# Side-chain substitutions in a minibinder against a Lentisphaerota acyltransferase

The target is an acyltransferase from a Lentisphaerota bacterium, possibly a single domain of it.

Target sequence: MKLYPALFKSCGRKVVFGKNITIRHPHKIVLGDGVVLDDGCMVDAKGTSNAGIVLGERVYVGRNTLIYCKNGDIEIGDNVSISANCILFSSNRLTMKPNSVVASFVYVLSGGEYDLEDATPLAFQAGTCTQGPLEIGEDCWLGAGVKVLDGGTIGERSVIGAGAVVNRPVPANSIAVGVPARVVKTRKPAE

Starting binder: DDDFIEVNMDFFDEDLDEEEKEFEEYIVVLLEEVKKIEDSELLSILFRLVIRLYKAFKEYKKKR

Modelled complex:
Amino acid sequence: MKLYPALFKSCGRKVVFGKNITIRHPHKIVLGDGVVLDDGCMVDAKGTSNAGIVLGERVYVGRNTLIYCKNGDIEIGDNVSISANCILFSSNRLTMKPNSVVASFVYVLSGGEYDLEDATPLAFQAGTCTQGPLEIGEDCWLGAGVKVLDGGTIGERSVIGAGAVVNRPVPANSIAVGVPARVVKTRKPAE
Amino acid sequence: DDDFIEVNMDFFDEDLDEEEKEFEEYIVVLLEEVKKIEDSELLSILFRLVIRLYKAFKEYKKKR
Repeated sequence: MKLYPALFKSCGRKVVFGKNITIRHPHKIVLGDGVVLDDGCMVDAKGTSNAGIVLGERVYVGRNTLIYCKNGDIEIGDNVSISANCILFSSNRLTMKPNSVVASFVYVLSGGEYDLEDATPLAFQAGTCTQGPLEIGEDCWLGAGVKVLDGGTIGERSVIGAGAVVNRPVPANSIAVGVPARVVKTRKPAE
Repeated sequence: DDDFIEVNMDFFDEDLDEEEKEFEEYIVVLLEEVKKIEDSELLSILFRLVIRLYKAFKEYKKKR
């Protein structure tokens, strides 16, 4: 019986770890069958009351990508591919549904806001305010350098052009580009 | 805060001699028991101690 599966809340079969993988709070991390963590990744399920991080079956996490929370939860659905140098953060709830593809240098931020109505200096605030759960739907394509900010939920089958900043909900079956992202085309619904 | 449970996966070598395999079995049992602890602070403390014990053993084996 190998030791490393016992570190995790649950660890599937055929999980592959590249070099220099750092795991924090592994007892709050679920790894599905066939998960690949490529070189230099960090997965950190930090928190006292959160459930932590779930990576579904066949999730690929690219080189140097960080997936971490601060009393939040992250759930990555089956067959999601996350490329190199991404950051996925949650201080609330981040869900990425199955089959989505995330290009390199993508930043997804669920929560992590400061309260601007509070006179307390920002450095003394926890930085965990949120507009609620952030969901990226099934079969989405996030282009290189995309930033998905708190509140930027993305509906299924949508495409976010490279470098775009999503600061408001993007409907399903949409192609959105720019800073801030705006829908420029609609895709034909799958069903 | 310095109370992280942190591991680097490189440390969990797949090529083990018989002594290492036997020791890992003990570590697995300890980790499974620690994960049942309801008090998150105590769990964190004990989890880190088990990891430190395993690291100390592996370092001892390398000196050979």

Every structure and every effect on binding described here came from computation, not from experiment.

## 1. F47M

The model said F47M weakened the interface. In the binder's third helix, F47 had rested against target L7, P26 and H27, whereas methionine reached only H27. Binder L31 and I51 picked up L7 as M9 lost it, but a flexible chain was probably a poor stand-in for the broad ring.

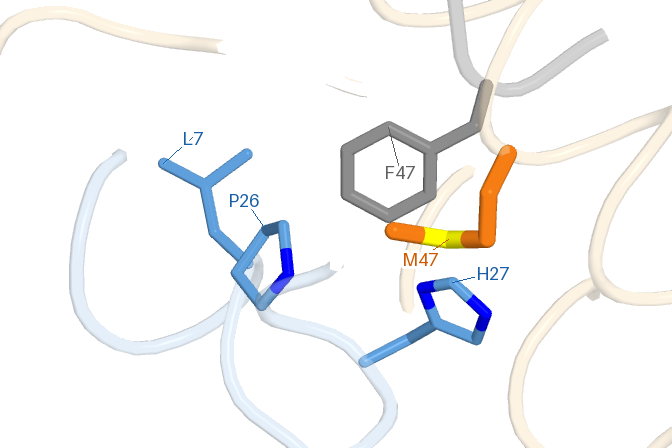
F47M beside target L7, P26 and H27, with the old side chain in gray, the new one in orange and target residues in blue. The close-ups each come from a single predicted structure, whose polar contacts are dashed; only those that persist from model to model count as bonds in the text.

## 2. N8F

The takeaway for N8F was that predicted binding deteriorated. N8, on the binder's short strand, had hydrogen-bonded to target N20. Phenylalanine only grazed target I21, and binder F4, E6 and M9 each lost some packing. A bulky hydrophobic group seemed ill suited to this polar spot.

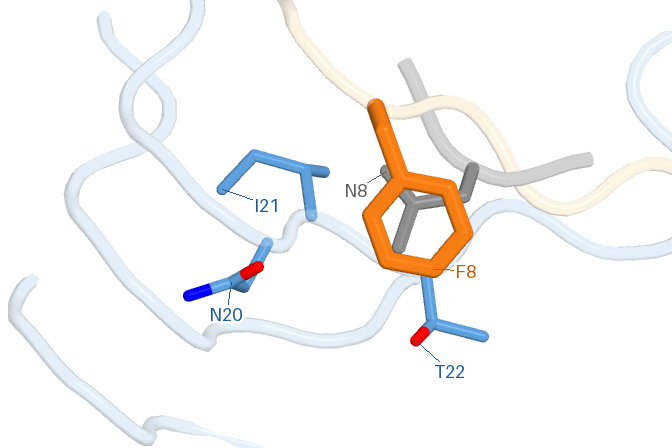
N8F with target N20, I21 and T22.

## 3. V7I and M9F

Together, V7I and M9F weakened modelled binding. On the binder's strand, I7 kept the backbone hydrogen bond to target I23 but packed against L7 and P26 instead of I23. In the first helix, F9 kept most of methionine's hydrophobic partners but lost target L7. The bond from binder N8 to target N20 also disappeared. The larger pair may have crowded the site, though this variant could not separate their effects.

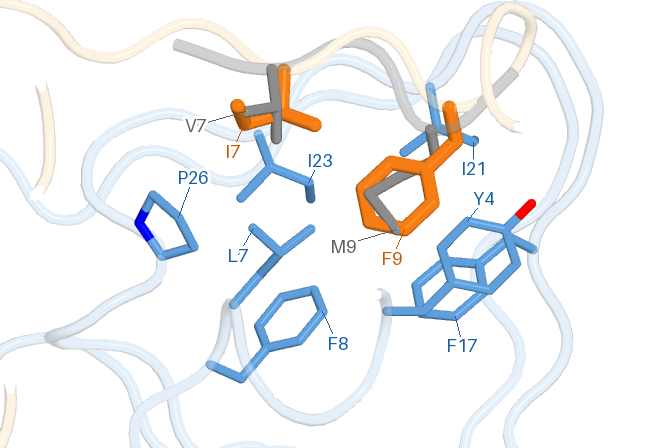
V7I and M9F among target Y4, L7, F8, F17, I21, I23 and P26.

## 4. M9F

Judged against the baseline, the predicted effect of M9F alone was a reduction in binding. Binder M9 had nestled among target Y4, L7, F8, F17, I21 and I23. Phenylalanine again missed L7, and this time lost the backbone hydrogen bond to I21, while neighboring N8 let go of target N20. The pocket apparently suited a chain that could bend better than a rigid ring.

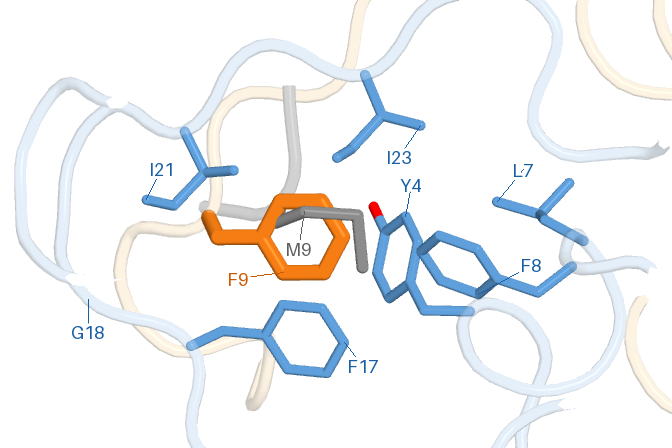
M9F with target Y4, L7, F8, F17, G18, I21 and I23.

## 5. D10V

With D10V, binding was predicted to diminish. D10, in the binder's first helix, had lain against target K19 and hydrogen-bonded to the backbone of N20. Valine, with no polar side-chain group, made no lasting contact. Binder E6, V7 and N8 lost contacts too, suggesting that the aspartate helped seat the adjoining strand.

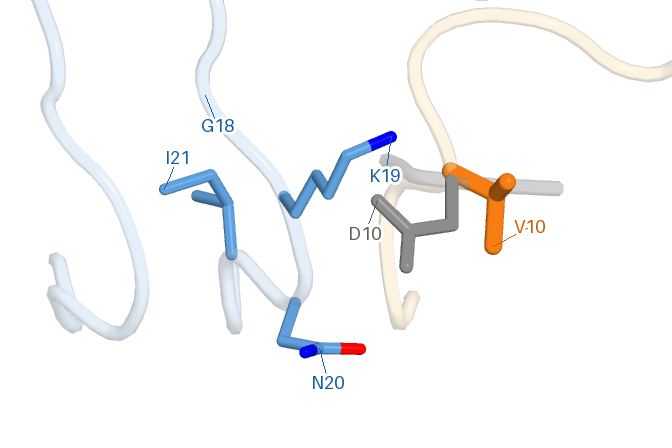
D10V near target G18, K19, N20 and I21.

## 6. F12K

According to the model, F12K loosened the interface. F12, also in the binder's first helix, had covered L3, Y4 and L7 on the target's N-terminal helix. Lysine found no stable partner, and the salt bridge from binder E6 to target R24 was lost. A charged side chain was likely a poor cover for that greasy surface.

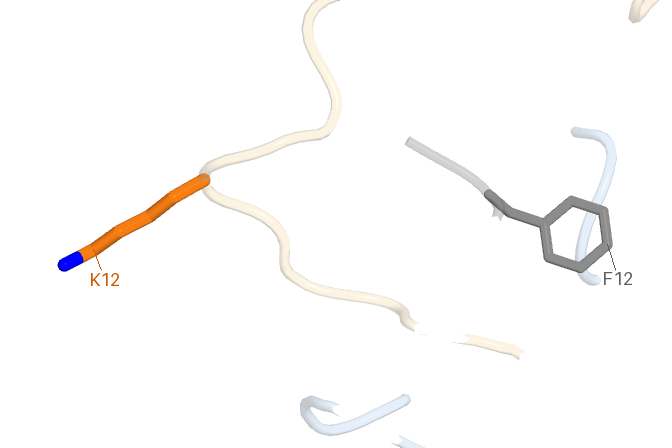
F12K, with the old binder laid onto the new pose and no target residue near enough to draw.

## 7. N8S

For N8S, the upshot was poorer predicted binding. Serine lost the hydrogen bond to target N20 and only brushed I21, while binder I5 slipped off target P26. Since a small hydroxyl and a large ring had both fallen short, the position seemed sensitive to shape as well as polarity.

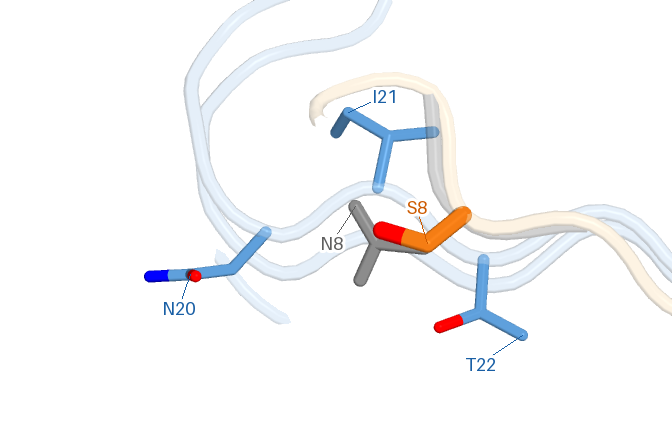
N8S with target N20, I21 and T22.

## 8. F4D

What F4D did to modelled binding was strengthen it. In the binder's N-terminal loop, F4 had leaned on target R24. Aspartate instead formed a salt bridge with target K46, although binder V7 lost its packing on target I23. A small polar residue plausibly suited this basic patch better than a ring, but the salt bridge itself was not necessarily the cause. F4D was carried into the baseline.

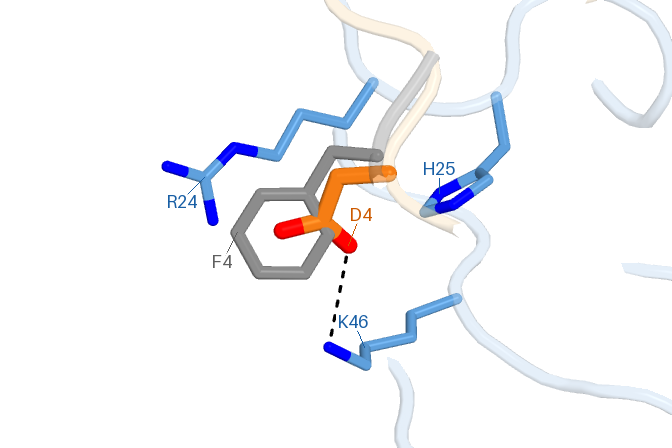
F4D near target R24, H25 and K46.

## 9. F12L and K35F

Relative to the new baseline, F12L with K35F reduced predicted binding. Binder L12 still touched target L3 and Y4 but fell short of L7. In the binder's second helix, K35 had hydrogen-bonded to the backbone of target A6 and F8, and phenylalanine traded those bonds for packing on L7, F8, K9 and H27. Binder M9 also lost target L7 and F8, and N8 lost N20. Either substitution, or both, could have been responsible.

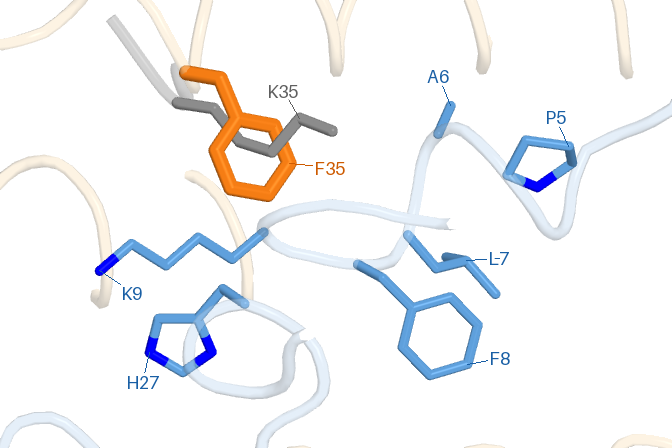
K35F with target P5, A6, L7, F8, K9 and H27.

## 10. F12W

F12W greatly diminished predicted binding. Tryptophan touched the same target residues as phenylalanine, L3, Y4 and L7. Elsewhere, binder N8 lost its bond to target N20, while D4 and V7 gained some packing. These contacts did not explain so large a drop, though the bigger ring may have fitted awkwardly.

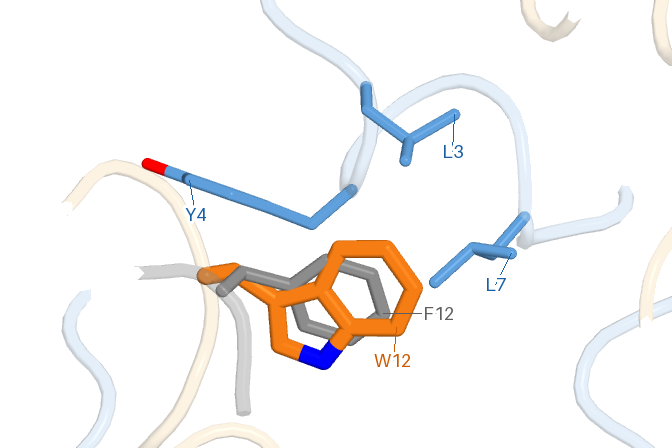
F12W against target L3, Y4 and L7.

## 11. K35E and F47Y

The model said K35E with F47Y severely weakened the interface, but it could not place the binder reliably, so the new contacts were unknown. Glutamate could not have donated lysine's hydrogen bonds to the backbone of target A6 and F8. Tyrosine added a hydroxyl where phenylalanine had met target L7, P26 and H27. Both were plausible liabilities, and neither could be singled out.

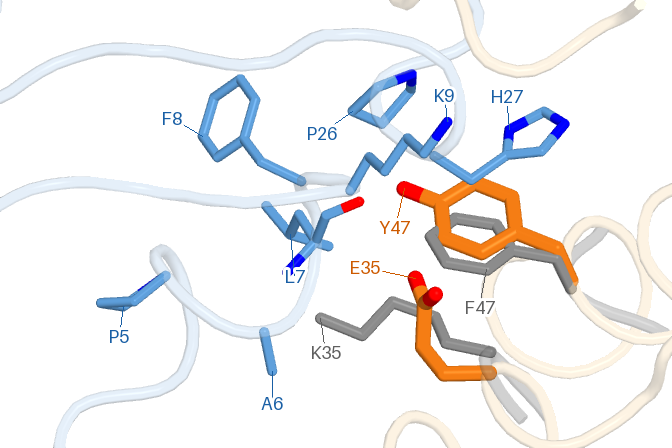
K35E and F47Y laid onto the earlier design's pose, near target P5, A6, L7, F8, K9, P26 and H27.

## 12. D10G

The takeaway for D10G was a sharp deterioration in predicted binding. Glycine lost the hydrogen bond to the backbone of target N20 and made no consistent contact. As with valine, binder N8 lost its hold on N20 too, again pointing to an anchoring role for aspartate. Glycine may also have destabilized the binder's first helix.

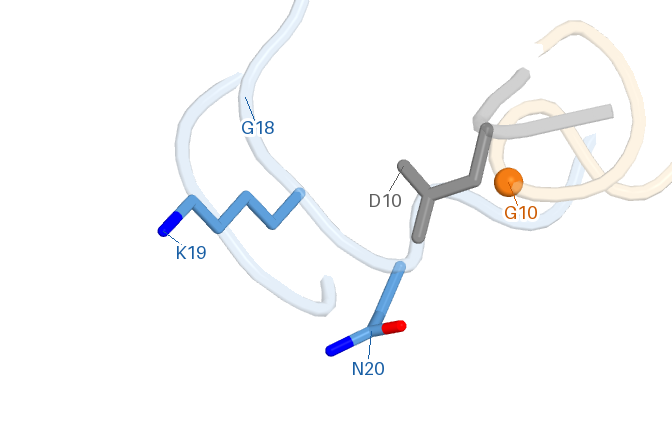
D10G near target G18, K19 and N20.

## 13. E25K and S40E

In combination, E25K and S40E strengthened modelled binding. Position 25, in the binder's second helix, had no persistent target contact before or after. In the third helix, S40 had been similarly uninvolved, while glutamate just reached target H27 and T48. Binder D4 gained packing on target H25, and V7 regained I23. These modest changes did not clearly explain the gain or assign it to either substitution. Both were carried forward.

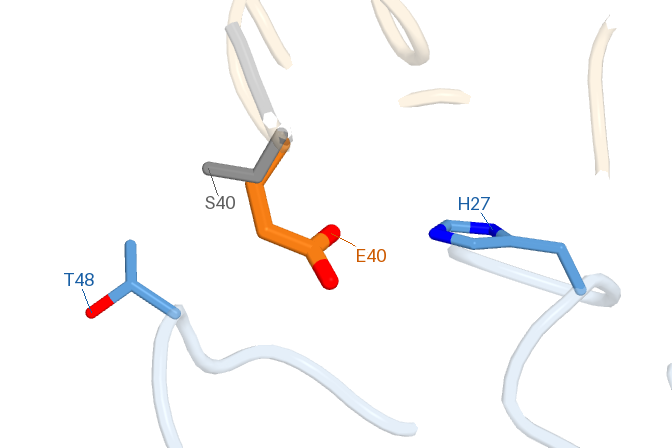
S40E near target H27 and T48, with the old binder laid onto the new pose.

## 14. E24A

Against that baseline, the predicted effect of E24A was an improvement. E24, in the binder's second helix, had packed against target L3, whereas alanine only skimmed M1 and L3. Binder D13 gained contact with target Y4, and V28 lost L3. Removing a charge from beside a hydrophobic side chain may have helped, as might alanine's preference for helices. E24A joined the baseline.

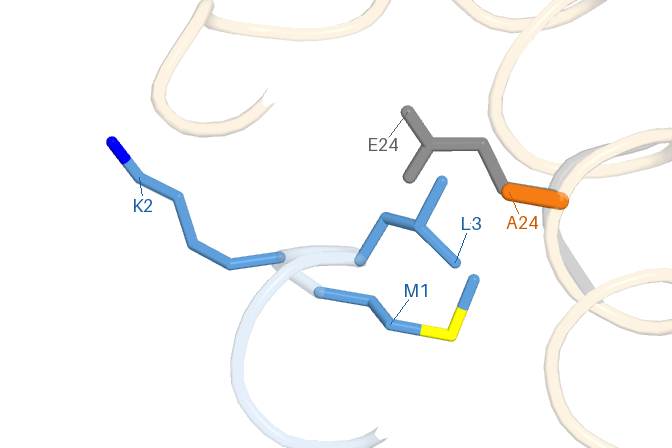
E24A with target M1, K2 and L3.

## 15. N8D

Predicted binding was essentially unaffected by N8D. Like phenylalanine and serine, aspartate lost the hydrogen bond to target N20 and made only glancing contact with I21. Target L7 also exchanged binder M9 for V7. The lost bond alone therefore seemed unable to explain the earlier declines. The shape shared by asparagine and aspartate may have mattered more, although the baseline had changed in between. N8 was retained.

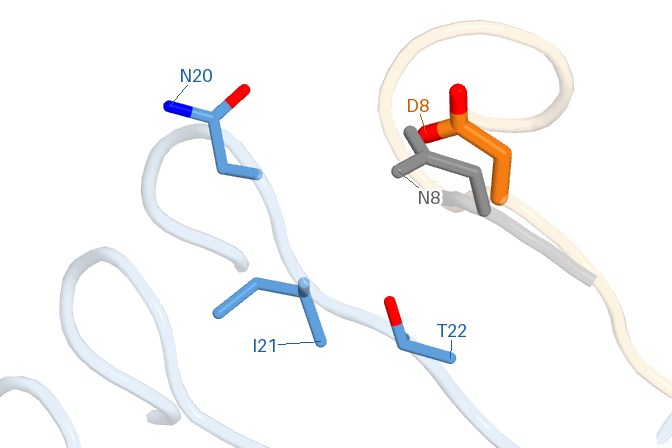
N8D with target N20, I21 and T22.

## 16. L43A

In the model, L43A weakened the interface considerably. L43, in the binder's third helix, had packed against target H27. Alanine was too short to keep that contact, and binder I5 lost H27 as well. Leucine probably helped enclose the histidine ring, and may also have supported the binder's own fold.

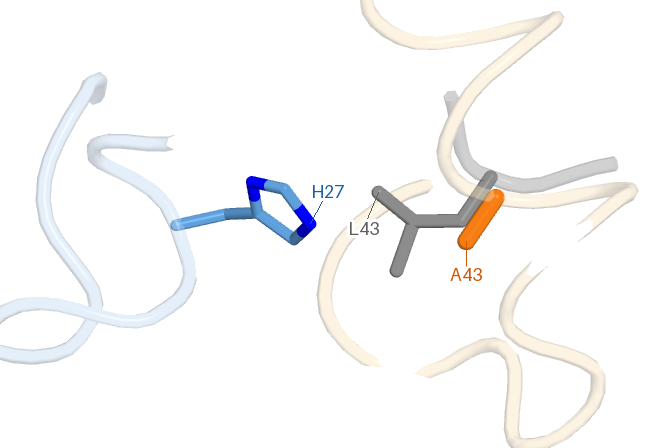
L43A beside target H27.

## 17. D4S

For D4S, the short version was that predicted binding held about steady. In this baseline, binder D4 had packed on and hydrogen-bonded to target H25, besides its salt bridge with K46. Serine kept only a faint contact with H25. The earlier gain from F4D thus seemed to owe more to replacing phenylalanine with something small and polar than to the charge pair. D4 stayed.

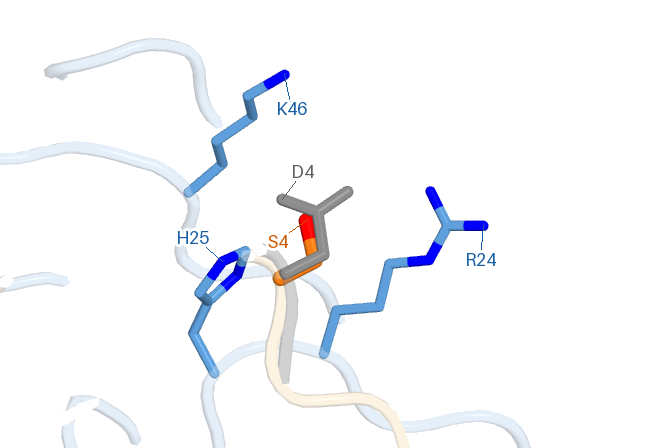
D4S near target R24, H25 and K46.

## 18. K35Y

What K35Y did to modelled binding was weaken it greatly. Tyrosine packed on target L7 and H27 and hydrogen-bonded to the backbone of L7, but lost lysine's bonds to the backbone of A6 and F8. Binder F47 came away from target H27, and a new salt bridge from binder E40 to target K28 did not compensate. Lysine's slender chain and amine probably suited the carbonyls at the end of the target's helix better than a ring did.

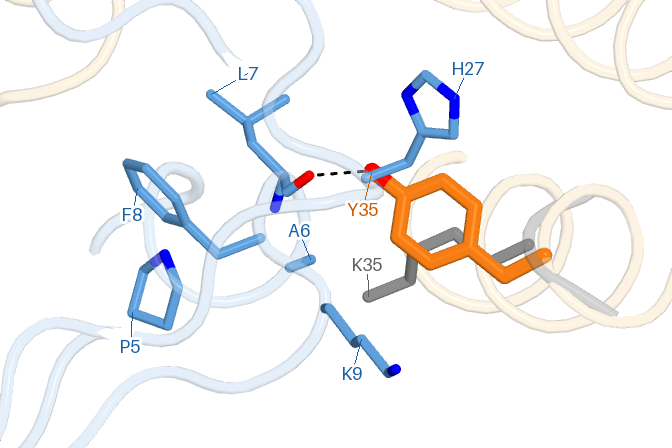
K35Y with target P5, A6, L7, F8, K9 and H27.

## What this target wants from a binder

The best design was the baseline reached with variant 14, carrying F4D, E24A, E25K and S40E. It was predicted to bind far better than the starting binder, with a confidently modelled interface.

Final binder: DDDDIEVNMDFFDEDLDEEEKEFAKYIVVLLEEVKKIEDEELLSILFRLVIRLYKAFKEYKKKR

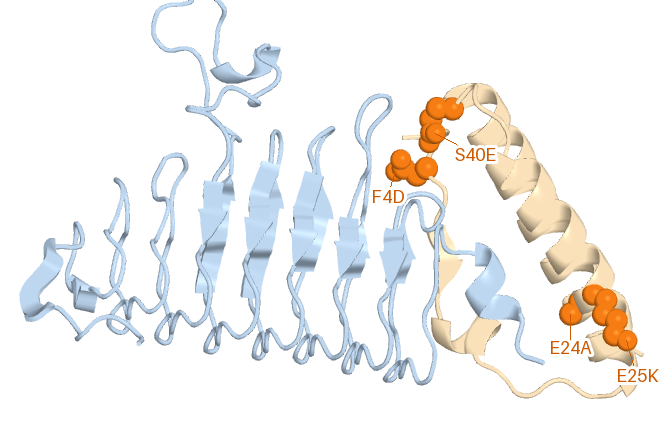
The whole final complex, with the target in pale blue, the binder in pale orange and side chains that differ from the start as orange spheres.

The predictions favored a backbone-paired edge beside closely fitted hydrophobic side chains. Binder I5, V7 and M9 made backbone hydrogen bonds to target H25, I23 and I21, while E6 formed a salt bridge with R24. Flexible methionine was preferred at binder position 9 for the hydrophobic pocket, and phenylalanine at 12 for target L3, Y4 and L7. Binder I27, V28, L31 and Y54 covered more of that target helix but were never varied. Around target H27, the model preferred leucine at binder position 43 and phenylalanine at 47.

Among the binder's polar residues, the predictions favored aspartate at 10 and lysine at 35, both bonding to target backbone, along with asparagine or aspartate at 8. At the rim, they favored a small polar residue at 4, alanine at 24, and K25 with E40, tested only as a pair. In the final model, binder E40 hydrogen-bonded to target H27 and D13 formed a salt bridge with target K2.

The changes to avoid, by these predictions, were aromatic rings at binder positions 4, 8, 9 and 35, serine at 8, valine or glycine at 10, lysine or tryptophan at 12, alanine at 43 and methionine at 47. Extra bulk or new contacts alone did not reliably improve predicted binding.